# Antibody Fv designs against an Arcobacteraceae DUF6148 family protein

Target, a DUF6148 family protein from Arcobacteraceae: MAAWTLAEAKDFLKIWLDCEKSIAQNQAYEINGKSFTKANAAHIRKQVDFWKTEVERLEESQRTGKPSRRGPVMKRVRFLND

Starting Fv, with VH and VL each numbered sequentially: VH: QVQLQQPGTDLVKPGASVKLSCKASGYILNSNFMHWVKQRPGQGLEWIGNIVRAFGYINQNEKFKNKATLTVDKSSSTAYMHLSSLTSEDSAVYYCAIRLHGLLYWGQGTTLTVSS VL: DIVMTQSQKFMSTSVGDRVSVTCKASQNIANNLAWYQQKPGQSPKALIYSASNRASGVPDRFTGSGSGTDFTLTISDVQSEDLTEYFCEQYLSYPYTFGGGTKLEIK

Predicted structure:
Amino acid sequence: MAAWTLAEAKDFLKIWLDCEKSIAQNQAYEINGKSFTKANAAHIRKQVDFWKTEVERLEESQRTGKPSRRGPVMKRVRFLND
Amino acid sequence: QVQLQQPGTDLVKPGASVKLSCKASGYILNSNFMHWVKQRPGQGLEWIGNIVRAFGYINQNEKFKNKATLTVDKSSSTAYMHLSSLTSEDSAVYYCAIRLHGLLYWGQGTTLTVSS
Amino acid sequence: DIVMTQSQKFMSTSVGDRVSVTCKASQNIANNLAWYQQKPGQSPKALIYSASNRASGVPDRFTGSGSGTDFTLTISDVQSEDLTEYFCEQYLSYPYTFGGGTKLEIK
Repeated sequence: MAAWTLAEAKDFLKIWLDCEKSIAQNQAYEINGKSFTKANAAHIRKQVDFWKTEVERLEESQRTGKPSRRGPVMKRVRFLND
Repeated sequence: QVQLQQPGTDLVKPGASVKLSCKASGYILNSNFMHWVKQRPGQGLEWIGNIVRAFGYINQNEKFKNKATLTVDKSSSTAYMHLSSLTSEDSAVYYCAIRLHGLLYWGQGTTLTVSS
Repeated sequence: DIVMTQSQKFMSTSVGDRVSVTCKASQNIANNLAWYQQKPGQSPKALIYSASNRASGVPDRFTGSGSGTDFTLTISDVQSEDLTEYFCEQYLSYPYTFGGGTKLEIK
């Protein structure tokens, strides 16, 4: 069971991919008032990997017709700028 | 458990604007989308859009692009929908909702009446 | 936009019967389909997500089936409290869209 739909997970993946592209061009990227730069590359990559895995998991759920077996528990998904 | 609190009714004149509120109580992650849905008798349910608290990131039904503006106040756990240039077609019940565990949890709805 | 069609606006049934409410999507939505129940004067209550999974606390007489474009909500052993309105929702892509509703009435 997931707290978000496939479409919503894709929104999060897009946000973090845009962030990763910006820092690859030596530009800062702002999310909710917090600036991310090349110094944050490892954290940004972790976010991209997480949402990529979420999208893949939700897409697999569609192919099997079964709900996701390992939806993130909402408490375990955190944004660092909390 | 999560509860979504909405005012029960609002009465406004044509041409005015209104700001509808939806206050969340209980545990809600910053990554949850708050959804807004319009229901008119005979018109069924229409999804207006959603907003995620953490980013203020908005997805909106193109039909409502120039009618509704979605915002969120993170400090008060309150989502808002501003409706402008009201007409009788805007008279409806407006729900907020959040998707948890694959399920929408709905507020009780605000009945908006636009009357000359 | 994905159009969700519930071809029967009204259906007559009796307590104890089995009834099936149908919903058709204008394009393949895989299993991105939810069913809701709405009683007069109340907000919608979720019944089924992912086409076939019951929400917590939903009686097992409610069964969802189908995938792709054709979906069915089946109520076995209909109870008097089930004689109300049912909507499907697709959540594959924005804008999310709902069926027009099917009201179950006593025969």

Every structure and effect described here came from computational predictions of the complex, and none was measured.

## 1. VH 31, 52 and 59 with VL 94

The first design changed VH serine 31 to aspartate, valine 52 to leucine and asparagine 59 to serine, along with VL tyrosine 94 to isoleucine. Predicted affinity fell sharply, and the starting Fv remained the template.

In the template, VH Ser31 and Val52 lay against target Phe12, while VH Asn59 and VL Tyr94 hydrogen-bonded to target Asp11. The variant could not be placed reliably on the target. Isoleucine cannot donate a side-chain hydrogen bond and serine has a shorter reach, so Asp11 may have lost its partners, although no single change could be blamed.

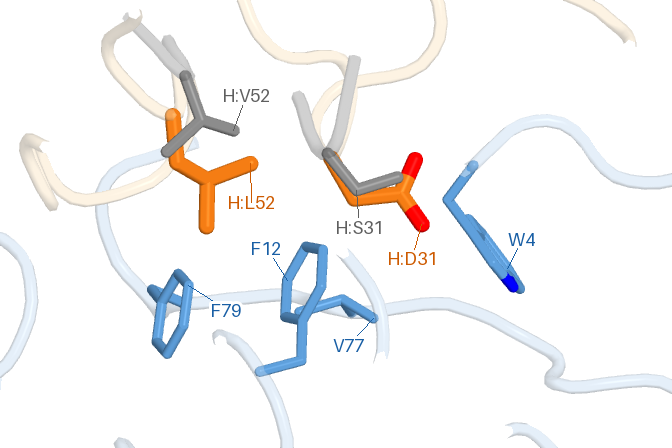
VH serine 31 to aspartate and valine 52 to leucine near target Trp4, Phe12, Val77 and Phe79, with old side chains gray, new ones orange and target residues blue. Only one of the repeated predictions is pictured each time, with dashes for its possible hydrogen bonds; a bond that most other predictions lack is treated as absent in the text.

## 2. VH 32 and 101

Changing VH asparagine 32 to leucine and histidine 101 to phenylalanine was predicted to weaken binding, and neither was kept.

VH Asn32 had only grazed target Ala3, and His101, in CDR-H3, had rested on target Met1. The model found no convincing arrangement for the new complex. Both replacements were hydrophobic, so the loss of polar groups beside the target's N-terminus was one possible cause.

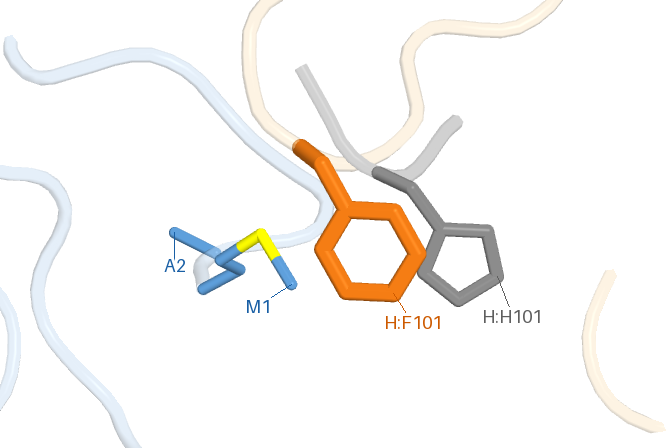
VH histidine 101 to phenylalanine beside target Met1 and Ala2.

## 3. VH 32 with VL 31

VH asparagine 32 to threonine, combined with VL asparagine 31 to alanine, left predicted affinity about level. The template stayed as it was.

VL Asn31, in CDR-L1, had hydrogen-bonded to the backbone of target Ser61, whereas alanine sat against target Gly65. VH Thr32 made no lasting contact, and VH Ser31 came away from target Phe12. Neither asparagine appeared essential.

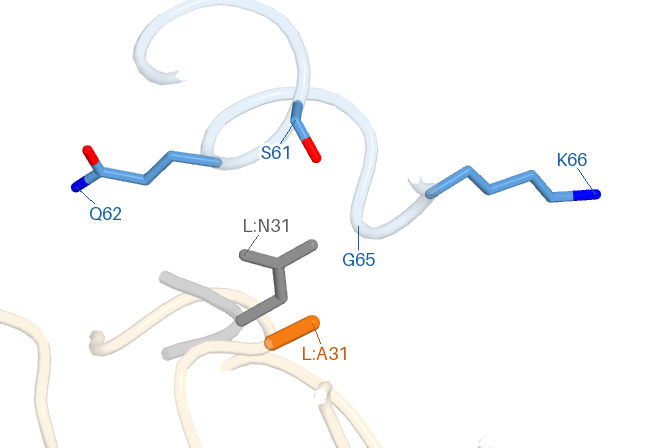
VL asparagine 31 to alanine with target Ser61, Gln62, Gly65 and Lys66.

## 4. VH 28

With VH isoleucine 28 to threonine alone, predicted binding was essentially unchanged, and the change was not retained.

Neither side chain at this CDR-H1 position consistently reached the target. Elsewhere, VH Tyr57 gained a hydrogen bond to target Asp11, while VL Asn32 and Tyr94 lost contact with target Gln62 and Ala7, respectively.

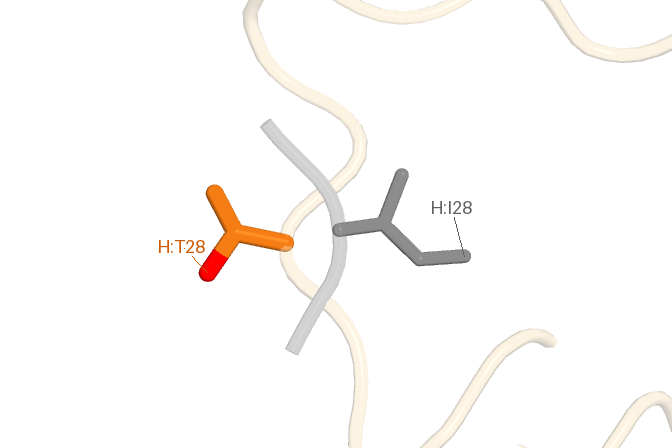
VH isoleucine 28 to threonine, with no target residue close enough to be drawn.

## 5. VH 28 with VL 32

This design paired VH isoleucine 28 to threonine with VL asparagine 32 to aspartate. It was predicted to bind more tightly and became the template.

VL Asn32 had simply leaned on target Gln62, but aspartate formed a hydrogen bond with it. A carboxylate is a good acceptor for a glutamine amide, and since VH Thr28 had been neutral alone and still made no steady contact, the aspartate was the likely source of the gain. The Fv also shifted: VL Tyr96 met target Ala7, VH His35 lost its hydrogen bond to target Glu8, and VH Arg99 and VL Tyr96 loosened their hold on target Thr5.

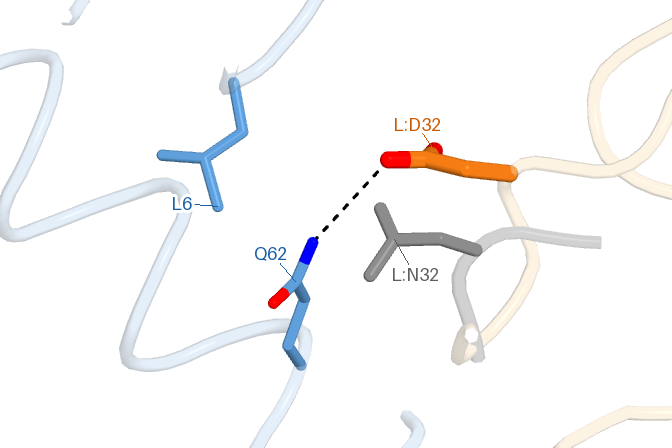
VL asparagine 32 to aspartate next to target Leu6 and Gln62.

## 6. VH 30

VH asparagine 30 to aspartate was predicted to impair binding severely, so design 5 remained the template.

Asn30, in CDR-H1, had no persistent contact with the target, and the aspartate variant had no dependable modelled position. The change added a negative charge at almost constant size, but the contacts did not explain its cost in this template.

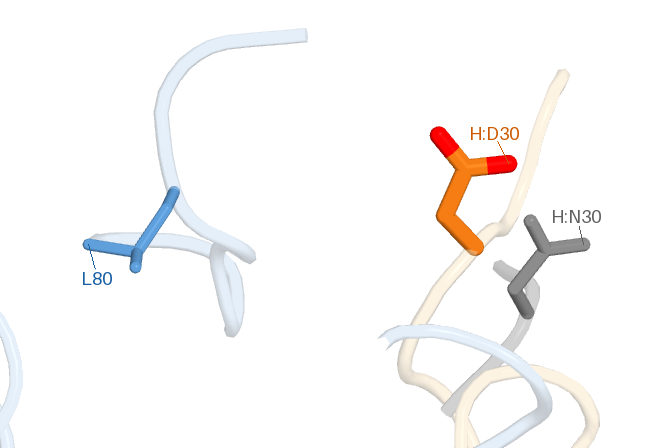
VH asparagine 30 to aspartate near target Leu80.

## 7. VH 101 with VL 30

After VH histidine 101 to asparagine and VL alanine 30 to glycine, predicted affinity fell. Both were discarded.

In the current template, VH His101 hydrogen-bonded to the backbone of target Met1 and lay against Ala2. Asparagine retained only a packing contact with Met1. Removing the methyl group of VL Ala30 also left little contact with target Gln62. Either loss could have outweighed the new hydrogen bonds from VL Asn31 to the target Gly65 backbone and from VL Tyr96 to target Thr5.

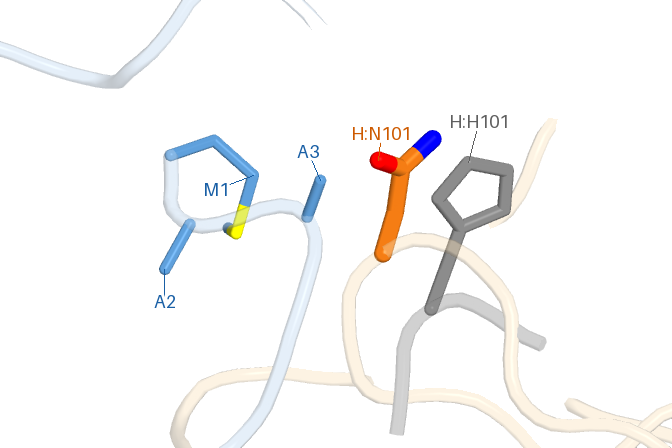
VH histidine 101 to asparagine with target Met1, Ala2 and Ala3.

## 8. VH 99 with VL 91

The combination of VH arginine 99 to lysine and VL tyrosine 91 to methionine was predicted to bind more weakly and was dropped.

VH Arg99 had brushed target Thr5 and Glu8, and VL Tyr91 had sat against Thr5. The variant's placement was too uncertain for contacts to be read. Lysine kept the charge but lacked the broad guanidinium group, and methionine replaced a rigid ring with a flexible chain, so the surface around Thr5 may have fitted less well.

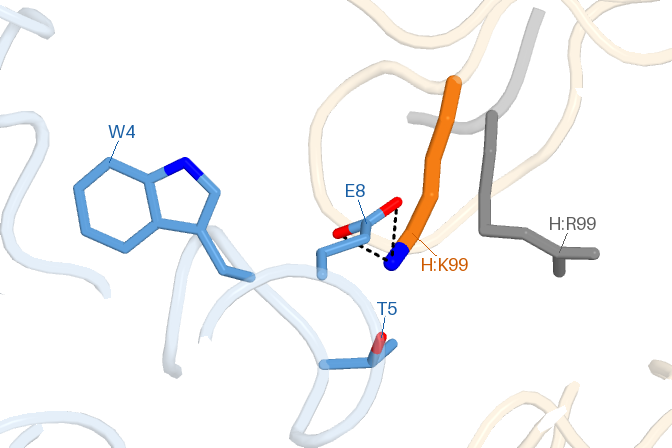
VH arginine 99 to lysine facing target Trp4, Thr5 and Glu8.

## 9. VH 53, 55 and 101 with VL 31

Here VH arginine 53 to leucine, phenylalanine 55 to asparagine and histidine 101 to asparagine were combined with VL asparagine 31 to isoleucine. The set was predicted to weaken binding greatly, and none of it was carried forward.

VH Phe55, in CDR-H2, had nestled among target Phe12, Ile15, Ile31 and Phe79, a hydrophobic patch poorly suited to a small polar amide. VH His101 had held the target's N-terminus, while VH Arg53 and VL Asn31 had only skimmed target Asn32 and Gly65, respectively. No reliable complex emerged. Losing Phe55 was a plausible main cause, but it was not tested alone.

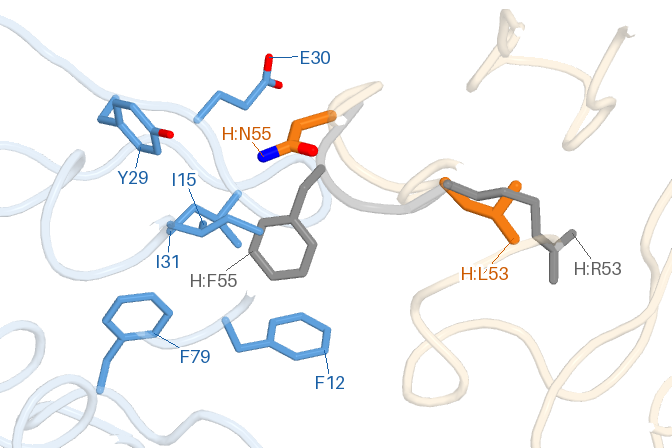
VH phenylalanine 55 to asparagine and arginine 53 to leucine near target Phe12, Ile15, Ile31 and Phe79.

## 10. VH 54

Predicted affinity fell steeply with VH alanine 54 to glycine, and the template was left unchanged.

Ala54 had made only glancing contact with target Ile31, Asn32 and Leu80, and the glycine variant could not be positioned with confidence. Glycine gives a loop more backbone freedom, which might have unsettled CDR-H2 in this template, but such light contacts did not account for the size of the effect.

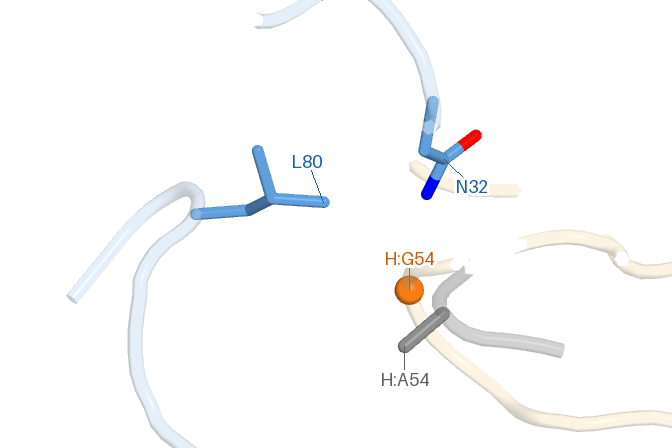
VH alanine 54 to glycine beside target Asn32 and Leu80.

## 11. VH 30, 33 and 52 with VL 92

This design carried VH asparagine 30 to aspartate, phenylalanine 33 to histidine and valine 52 to leucine, plus VL leucine 92 to tyrosine. Together they were predicted to improve binding, and all entered the template.

VH His33 preserved the ring contacts with target Glu8, Asp11 and Phe12 and added a hydrogen bond to Asp11, a sensible match for a helix face both acidic and aromatic. VH Leu52 stayed against Phe12, and VH Asp30 just reached target Asn32. VL Leu92 had been marginal to the interface, whereas tyrosine lay against target Gln62 and hydrogen-bonded to it through its own backbone.

The Fv shifted, restoring the VH His35 hydrogen bond to target Glu8 and letting VH Arg99 meet Thr5 and form a salt bridge with Glu8. VL Tyr94 and Tyr96 gave up packing against target Asp11 and Ala7, respectively. No change could be credited individually, but VH Asp30, so costly in design 6, was evidently tolerated in this company.

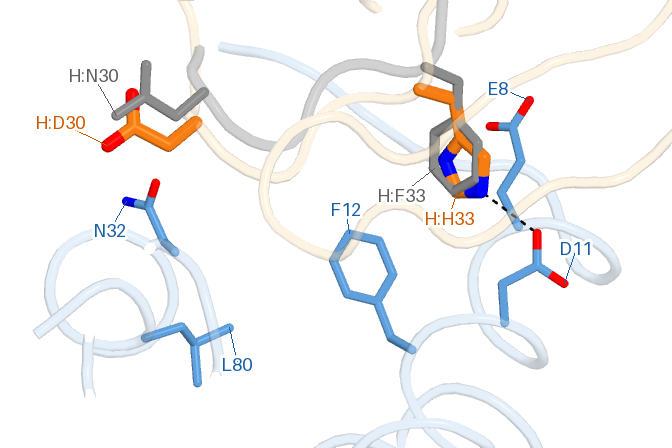
VH phenylalanine 33 to histidine and asparagine 30 to aspartate with target Glu8, Asp11, Phe12, Asn32 and Leu80.

## 12. VH 31 with VL 92

VH serine 31 to proline and VL tyrosine 92 to phenylalanine were together predicted to impair binding. Design 11 remained the template.

Proline touched target Phe12 as serine had. Phenylalanine stayed against target Gln62, but the Fv moved and the backbone hydrogen bond disappeared. That bond had not involved the tyrosine hydroxyl, so its loss probably reflected the movement, which either change could have caused.

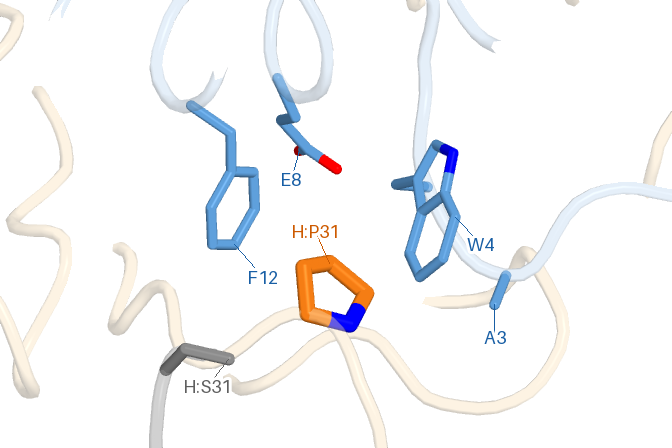
VH serine 31 to proline near target Ala3, Trp4, Glu8 and Phe12, with the old binder laid onto the new pose.

## 13. VH 59 and 100

Changing VH asparagine 59 to lysine and leucine 100 to methionine made no appreciable difference to predicted affinity, and neither was adopted.

Lysine replaced the hydrogen bond to target Asp11 with a salt bridge, and methionine, like leucine, stayed at the fringe near target Ala3. VH Phe55 gained contact with target Phe79, and VL Tyr94 with Asp11. The charge pair may have offered little more than the bond it replaced, given the cost of stripping water from charged groups.

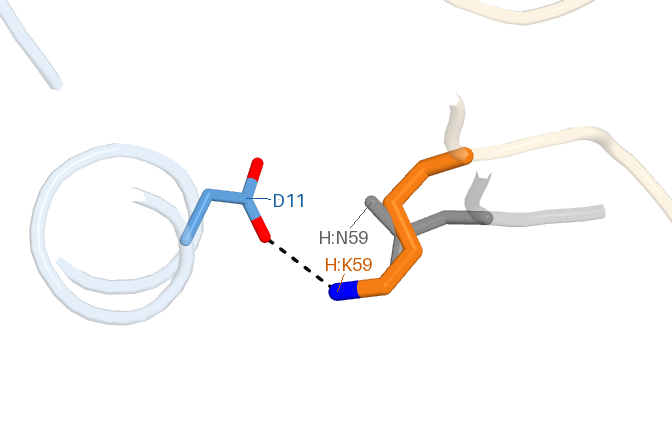
VH asparagine 59 to lysine opposite target Asp11.

## 14. VH 54

VH alanine 54 to glycine, now made on design 11, was predicted to strengthen binding and gave the next template.

Alanine had pressed against target Asn32, whereas glycine only lightly touched Ile31 and Asn32. The neighbouring VH Phe55 gained contact with target Phe79, and VH Ser31 left target Phe12. Extra room or flexibility may have helped Phe55 settle, although the same Phe79 contact had appeared in design 13 without net benefit. The reversal from design 10 showed that this change depended on the surrounding sequence, and perhaps on the shifted position of the Fv.

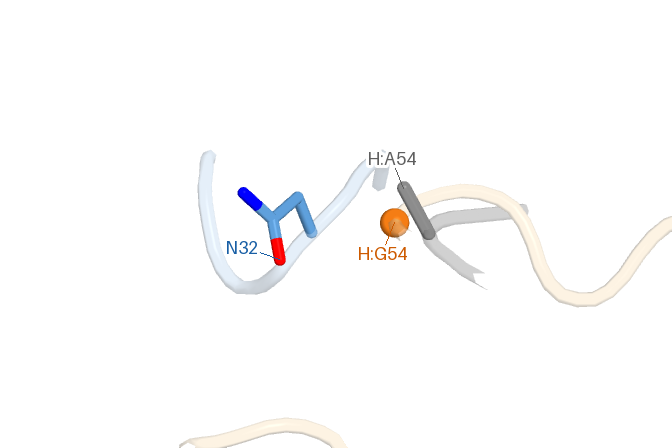
VH alanine 54 to glycine next to target Asn32.

## 15. VH 27 and 54 with VL 49 and 92

VH tyrosine 27 to phenylalanine and glycine 54 to serine were combined with VL tyrosine 49 to phenylalanine and tyrosine 92 to phenylalanine. Predicted affinity fell, and the changes were not kept.

VH Ser54 hydrogen-bonded through its backbone to target Asn32 and met Phe79, and VL Phe92 remained against target Gln62. However, VH Phe27 lost the tyrosine's faint contact with target Met74, and framework residue VL Phe49 no longer held target Met1. The missing hydroxyls may have mattered, but their effects could not be separated from that of the serine.

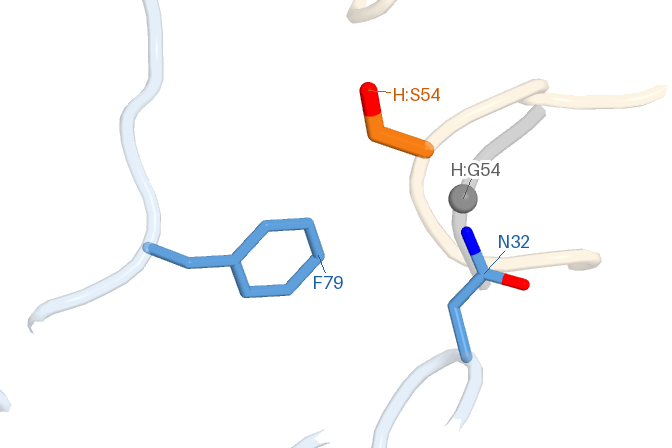
VH glycine 54 to serine with target Asn32 and Phe79.

## The final design and what the target wants

Design 14 was the best overall: VH: QVQLQQPGTDLVKPGASVKLSCKASGYTLDSNHMHWVKQRPGQGLEWIGNILRGFGYINQNEKFKNKATLTVDKSSSTAYMHLSSLTSEDSAVYYCAIRLHGLLYWGQGTTLTVSS VL: DIVMTQSQKFMSTSVGDRVSVTCKASQNIANDLAWYQQKPGQSPKALIYSASNRASGVPDRFTGSGSGTDFTLTISDVQSEDLTEYFCEQYYSYPYTFGGGTKLEIK

It differed from the start by VH Thr28, Asp30, His33, Leu52 and Gly54, and VL Asp32 and Tyr92. It was predicted to bind much more tightly than the starting Fv, with moderate confidence in the modelled interface.

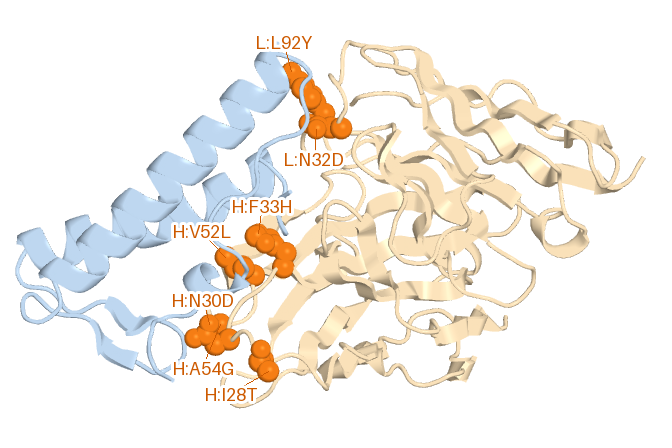
The whole final complex, with the target pale blue, the binder pale orange and side chains that differ from the start as orange spheres.

The predictions favored hydrogen-bond donors facing the acidic residues of the target's N-terminal helix. VH His33, VH Asn59 and VL Tyr94 served target Asp11, while VH His35, VH Arg99 and VL Tyr96 served Glu8. Beside them, the hydrophobic patch around target Phe12, Ile15, Trp16, Ile31 and Phe79 suited an aromatic ring at VH 55, with Leu52 alongside. At the edges, the models favored an acceptor at VL 32 for target Gln62, tyrosines at VL 49, 91 and 92, and histidine at VH 101 against target Met1.

The predictions argued against combinations that stripped donors from target Asp11, put a small polar residue at VH 55, or replaced VH His101, VH Arg99 or the contacting VL tyrosines, though none of these was tested singly. VH Asp30 and Gly54 were favored only in context: each was strongly disfavored when added alone to design 5, so neither should be assumed to transfer to another binder.